# Minibinder designs against bacterial thiol peroxidase

Target, bacterial thiol peroxidase: MKVNFKGSPVAISEAIKLGDSIKDTKVVGKDLSVINLNEDAIIVSVPSIDTGVCAKEAREFNVKANKLGMKVYVVSMDLPFAFARFCTAEGLENIIPVSDFRYGEFVKNYGCRIQEGALEGLTTRAVFVQKGGKIVYSEVCAEITELPNFDALEKALA

Starting minibinder: GESEEEEAELERLYQAYARVYEQAMRAFRRLMDDDDDELEEEVAELLKEAAKLRRRYQEAMRRQ

The two are predicted to dock like this:
């Protein structure tokens, strides 16, 4: 499937779809802890946590995590050493940054791998919600540099 | 022993990957603020190299 980077089309691997069953997916947290993405949660895919777009996105998700009582995982290829800096600098206590760098299981099971162009090998911008072992919300952002649709997400979770 | 050599190779692969990935991310952050064709090519090349090193690291991890 295709998305845009600054208006130019780029291919990504097919994302996990609404209604799909989730699979055990190992990712790495900030102290090199292994986390399995198998619980009810909001799963946010981003190209890197060290961008202004991610900072804005994370603030919105931090508020929603509190309101909904749901964990929010932010998945990227970034190295886990950056995660402590991210959490502290942004005051984002409800956001759990995780990395797919070690196991590659997120891109295998959720897709979202950018397959060409300047961002090849990173994960595209997407939002999933999983409940009861299934995907109940799915948005792959049409433009990598733009925020996801928070209104649609809120309506889906209401 | 054999386990120690495997761990040392994993560490070497990780460090090689991390170095190239961090180079790529410094260029990527600049690219997010600028439309620069030379910078875009630099990011693309660094990320391709990082992806190769990441794949080697991931394969080595699976043998653990």
């Amino acid at each position: 499937m295709k998305v845009n980077f600054k208006g130019s089309p780029v291919a990504i691997s097919e994302a996990i779809k609404l209604g799909d069953s989730i699979k055990d997916t190992k990712v790495v947290g900030k102290d090199l802890s292994v986390i399995n993405l198998n619980e009810d949660a909001i799963i946010v895919s981003v190209p890197s946590i060290d961008t202004g777009v991610c900072a804005k996105e994370a603030r919105e998700f931090n508020v929603k995590a509190n309101k909904l009582g749901m964990k929010v995982y932010v998945v990227s290829m970034d190295l886990p050493f950056a995660f402590a800096r991210f959490c502290t600098a942004e005051g984002l206590e409800n956001i759990i940054p995780v990395s797919d760098f070690r196991y590659g299981e997120f891109v295998k099971n959720y897709g979202c791998r950018i397959q060409e162009g300047a961002l090849e090998g990173l994960t595209t911008r997407a939002v999933f919600v999983q409940k009861g072992g299934k995907i109940v919300y799915s948005e792959v952002c049409a433009e990598i540099t733009e925020l996801p649709n928070f209104d649609a997400l809120e309506k889906a979770l209401a | 022993g054999e386990s120690e050599e495997e761990e040392a190779e994993l560490e070497r692969l990780y460090q090689a990957y991390a170095r190239v990935y961090e180079q790529a991310m410094r260029a990527f952050r600049r690219l997010m603020d600028d439309d620069d064709d030379e910078l875009e090519e630099e990011v693309a090349e660094l990320l391709k190299e990082a992806a190769k090193l990441r794949r080697r690291y991931q394969e080595a991890m699976r043998r653990q």

All structures and effects on binding were predicted computationally, not measured.

## Design 1

Changing binder Leu31 to Ile and Asp35 to Ser left predicted binding about the same. Ile31 lost leucine's contact with target Phe5 and its backbone hydrogen bond to target Lys6. Ser35 gave up a salt bridge to that lysine, but binder Asp37 formed one, perhaps compensating. The starting sequence remained the current lead.

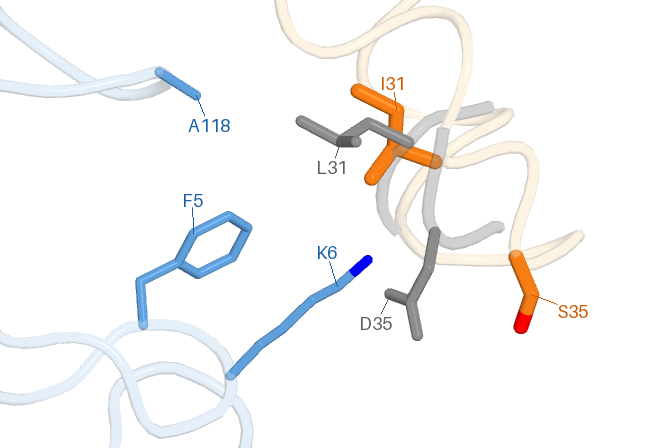
Leu31 to Ile and Asp35 to Ser (old side chains gray, new orange), with target Phe5 and Lys6 (blue). Throughout, dashed lines are the polar contacts of just the one model drawn; the text goes by what most predictions agree on, which may be fewer bonds.

## Design 2

With Tyr21 to Phe and Glu22 to Tyr, predicted affinity held steady. Phe21 lost the hydrogen bonds to target Asp78 but still lay against target Met77, Asp78, Leu79 and Leu122, suggesting that the ring mattered more than its hydroxyl. Position 22 lost contact with target Leu79.

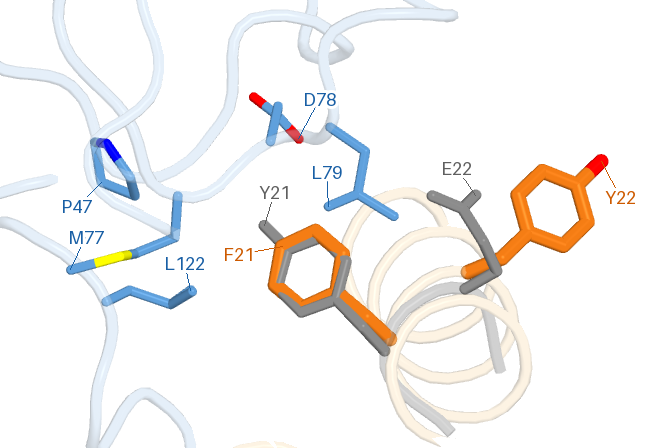
Tyr21 to Phe and Glu22 to Tyr, with target Met77, Asp78 and Leu79.

## Design 3

Phe28 to Arg and Tyr57 to Arg made predicted binding far weaker. No reliable complex emerged. Phe28 had touched target Ser48, Thr51 and Leu119, and Tyr57 target Phe101 and Arg102, so positive charges probably suited these partly nonpolar sites poorly.

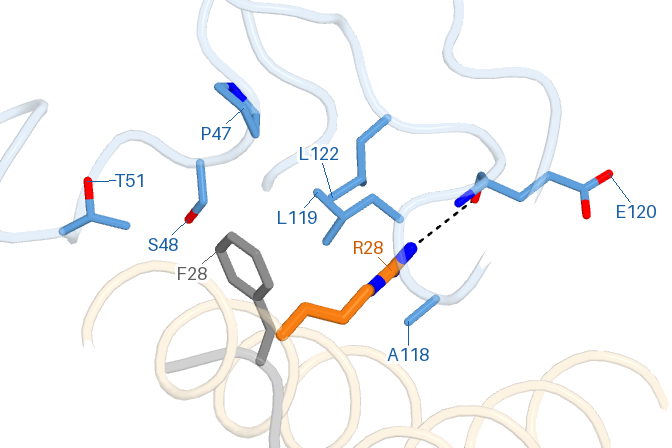
Phe28 to Arg, with target Ser48, Thr51 and Leu119.

## Design 4

Val43 to Leu and Gln58 to Phe had little effect on predicted affinity. Leu43 reached further onto target Ala118 and Leu119, while Phe58 rested against target Phe101 and Arg102. Binder positions 54 and 58 lost their hydrogen bonds to the target backbone, possibly offsetting the added packing.

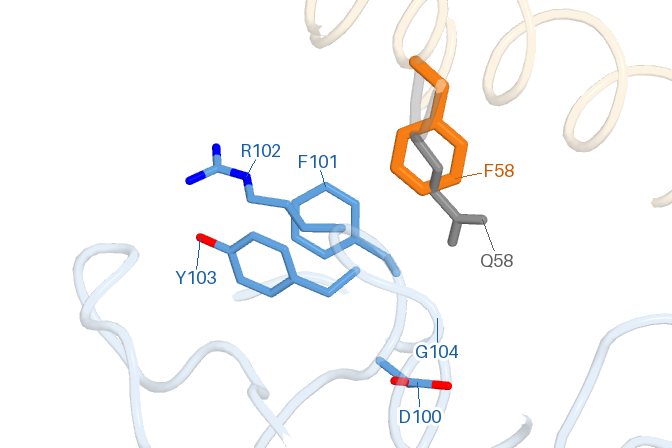
Gln58 to Phe, with target Phe101 and Arg102.

## Design 5

After Phe28 to Trp and Val43 to Leu, the modelled interface was about as good as before. The larger ring added contacts with target Pro47 and Leu122, but binder Met25 lost its own contact with that leucine. Leu43 only grazed target Ala118 and Leu119.

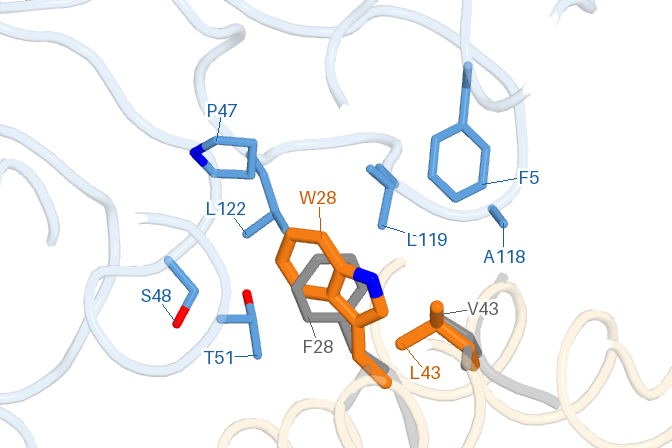
Phe28 to Trp and Val43 to Leu, with target Pro47, Ala118 and Leu119.

## Design 6

Phe28 to Gln with Leu31 to Met was expected to reduce affinity. Gln28 merely brushed target Ser48, Leu119 and Leu122, Met31 made no lasting contact, and binder Asp35 lost its salt bridge to target Lys6. Poorer nonpolar packing was a likely cause.

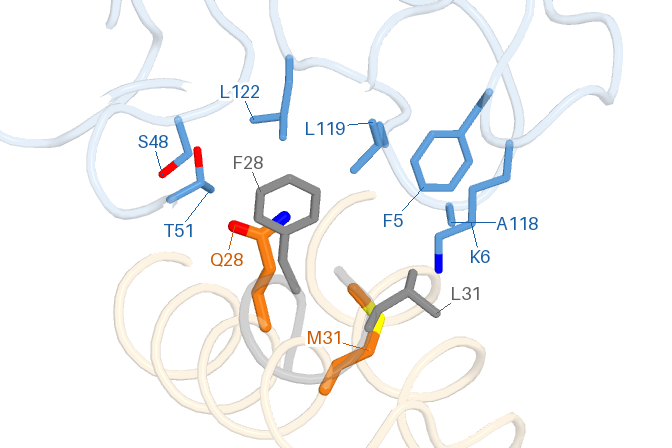
Phe28 to Gln and Leu31 to Met, with target Phe5, Lys6 and Leu119.

## Design 7

When Tyr17 to Trp was paired with Leu47 to Asp, predicted affinity fell sharply. The binder could not be placed reliably. Leu47 had sat against target Leu119 and Leu122, where burying a carboxylate would probably be costly, though a bulkier ring beside target Leu79 and Phe101 may also have contributed.

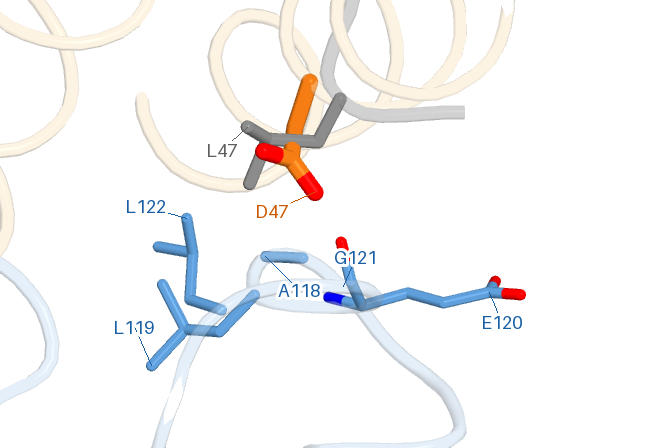
Leu47 to Asp, with target Leu119 and Leu122.

## Design 8

With Arg54 to Tyr and Gln58 to Ile, the modelled interface deteriorated severely. The binding arrangement became uncertain. Arg54 and Gln58 had hydrogen-bonded to the backbones of target Gly121 and Phe101, but design 4 lost those bonds harmlessly, so the new side chains' shapes may have been the problem.

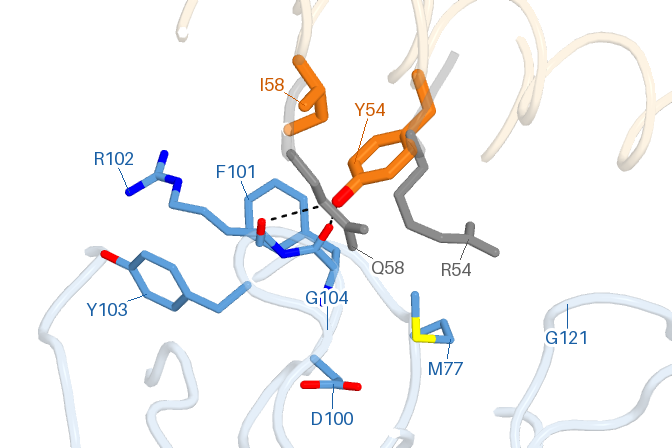
Arg54 to Tyr and Gln58 to Ile, with target Met77, Phe101 and Gly121.

## Design 9

Phe28 to Tyr and Arg29 to Met left predicted binding essentially unchanged. Tyr28 kept the ring's contacts and added target Pro47. Met29 still touched target Asp50 without a salt bridge, suggesting that this charge pair was dispensable.

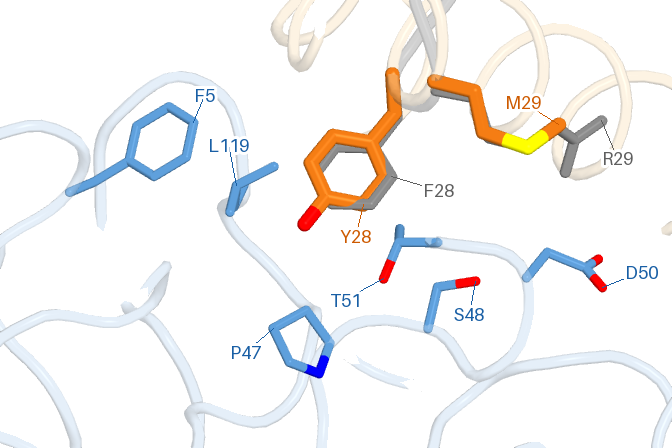
Phe28 to Tyr and Arg29 to Met, with target Pro47, Asp50 and Leu119.

## Design 10

Combining Phe28 to Trp with Gln58 to Tyr gave much weaker predicted binding. Trp28 traded target Ser48 for Phe5, and Tyr58 kept the hydrogen bond to target Phe101. Binder Tyr57 lost contact with that phenylalanine, and binder Arg54 its bond to target Gly121. These shifts did not readily explain so large a drop, especially as design 5 tolerated Trp28.

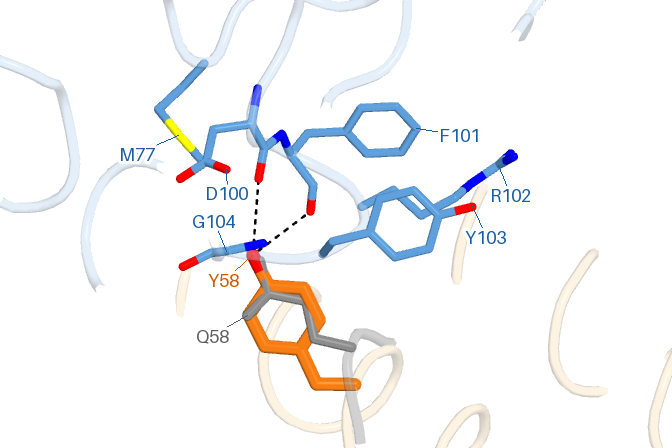
Gln58 to Tyr, with target Phe101 and Arg102.

## Design 11

Tyr17 to Gln and Phe28 to Tyr scarcely moved predicted affinity. Gln17 retained target Leu79 but lost Phe101, while Tyr28 lay against target Phe5, Pro47, Thr51 and Leu119. A ring at position 17 appeared unnecessary in this combination.

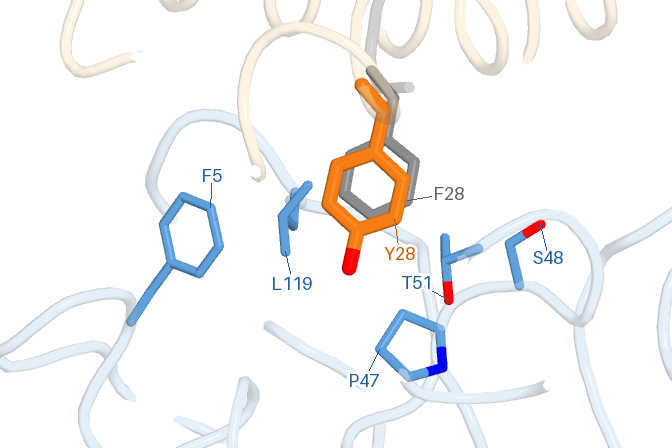
Phe28 to Tyr, with target Phe5, Pro47 and Leu119.

## Design 12

Tyr17 to Met and Leu47 to Met were expected to reduce affinity greatly. Met17 lost target Leu79, and Met47 lost target Leu119. Binder Tyr21 also slipped off target Leu79, and binder Met25 off target Leu122. The flexible methionines may have supported this hydrophobic center less well.

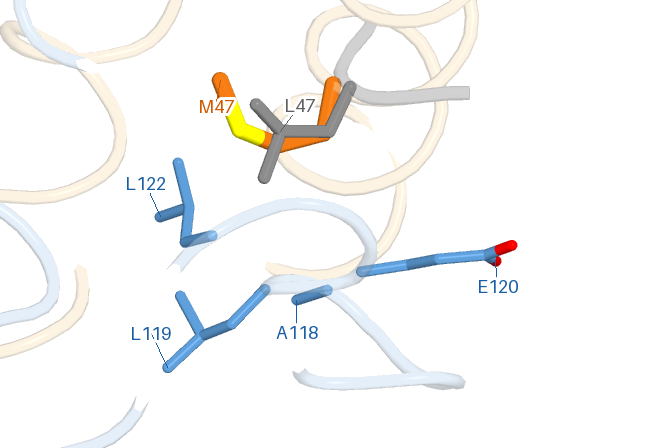
Leu47 to Met, with target Leu119 and Leu122.

## Design 13

With Arg29 to His and Leu47 to Tyr, predicted binding roughly matched the current lead. His29 replaced the salt bridge with hydrogen bonds to target Ser48 and the Asp50 backbone. Tyr47, unlike methionine, kept both target Leu119 and Leu122, which may explain why it was tolerated.

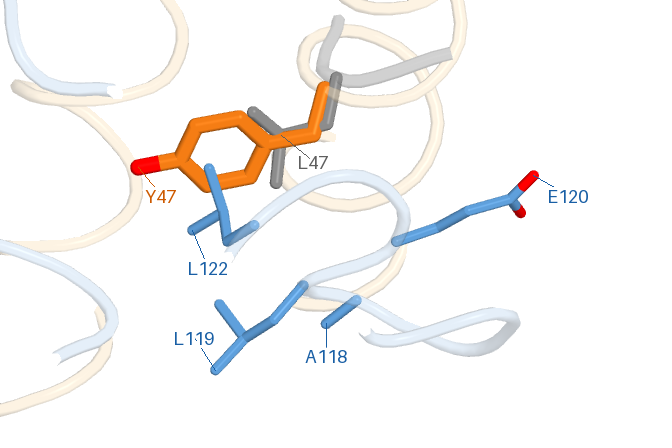
Leu47 to Tyr, with target Leu119 and Leu122.

## Design 14

Following Tyr17 to Ile and Arg29 to Tyr, predicted affinity fell. Ile17 lost target Phe101, and Tyr29 left target Asp50 for Thr51. Binder Tyr21 and Arg54 also lost their hydrogen bonds to the target. Similar losses had been tolerated separately, so their accumulation may have mattered.

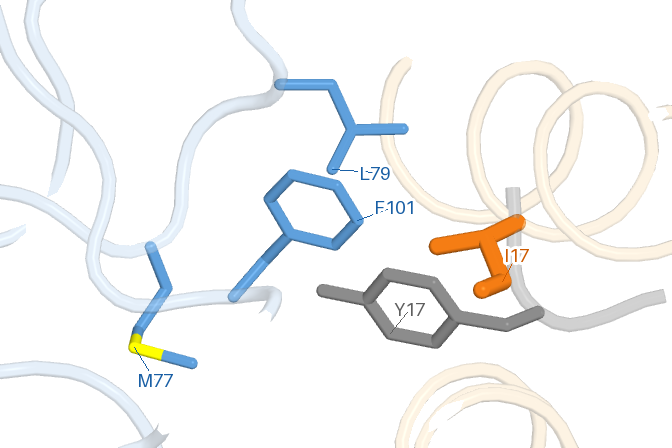
Tyr17 to Ile, with target Leu79 and Phe101.

## Design 15

Val43 to Leu and Ala44 to His made predicted binding stronger. Ala44 had touched only target Ala118, whereas His44 also reached target Gly117, hydrogen-bonding to its backbone and to target Glu120. Leu43 sat more firmly against target Ala118 than valine had. Leu43 had brought no gain in designs 4 and 5, hinting that histidine's polar reach helped, although His44 was never tried alone. This design became the current lead.

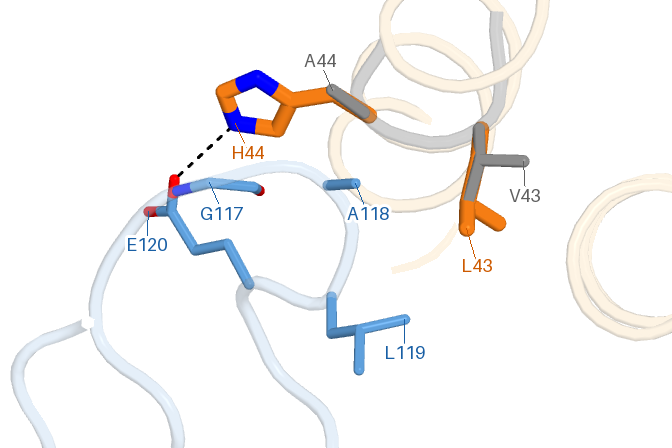
Val43 to Leu and Ala44 to His, with target Gly117, Ala118 and Glu120.

## Design 16

When Ala51 to Asn and Met61 to His were added to the current lead, predicted affinity rose. Ala51 had made no stable contact, but the Asn51 amide hydrogen-bonded to the backbone of target Glu120. His61 kept target Arg102 and added Tyr103. Binder Arg54 regained the bond to target Gly121 lost in design 15, while binder His44 lost its bond to target Glu120. Either substitution could have supplied the gain, and both were carried forward.

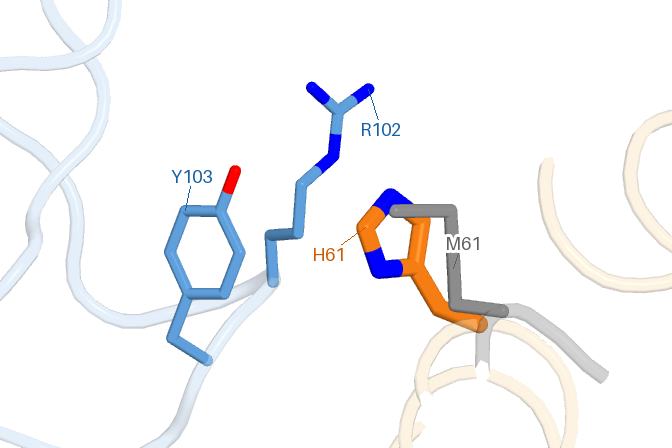
Met61 to His, with target Arg102 and Tyr103.

## Design 17

Ala18 to Gly and Leu39 to Val made no appreciable difference to predicted binding. Before and after, position 18 only skimmed target Leu79 and position 39 had no consistent target partner. Neither substitution was kept.

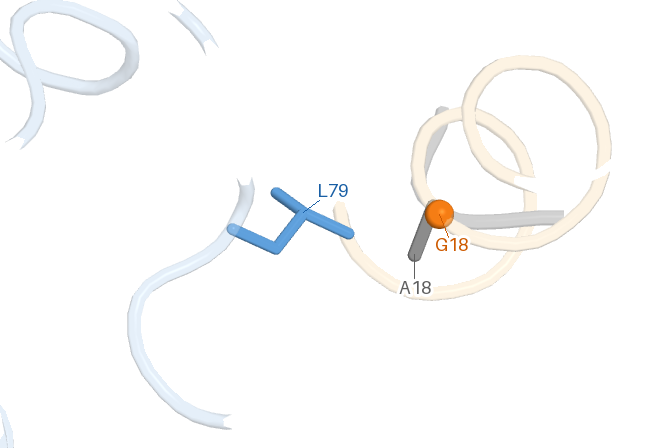
Ala18 to Gly, with target Leu79.

## Final design and target preferences

Design 16 was best overall, carrying Leu43, His44, Asn51 and His61, with a confidently modelled interface and far stronger predicted binding than the start.

Final sequence: GESEEEEAELERLYQAYARVYEQAMRAFRRLMDDDDDELEEELHELLKEANKLRRRYQEAHRRQ

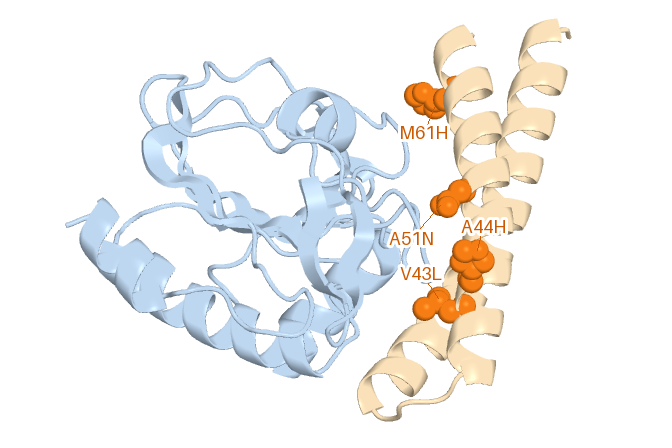
The final complex, with the target pale blue, the binder pale orange and substituted side chains as orange spheres.

The predictions favored a hydrophobic center: aromatic rings at binder position 21, against target Met77, Leu79 and Leu122, and at position 28, against target Thr51 and Leu119, plus leucine or tyrosine at 47 spanning target Leu119 and Leu122. Binder Tyr14, Tyr17, Arg54, Tyr57 and Gln58 surrounded target Phe101. Gains came around this center, from nonpolar Leu43 with His44 and from Asn51 with His61, as polar side chains reached the backbone of target Gly117 and Glu120 and a ring reached target Tyr103.

The predictions tolerated losing the salt bridge at binder position 29 or 35. They disfavored designs with arginine or glutamine at 28, aspartate or methionine at 47, or the pairs Tyr54 with Ile58, Trp28 with Tyr58, and Ile17 with Tyr29. Because all substitutions were made in pairs, these cautions apply most firmly to the combinations tried.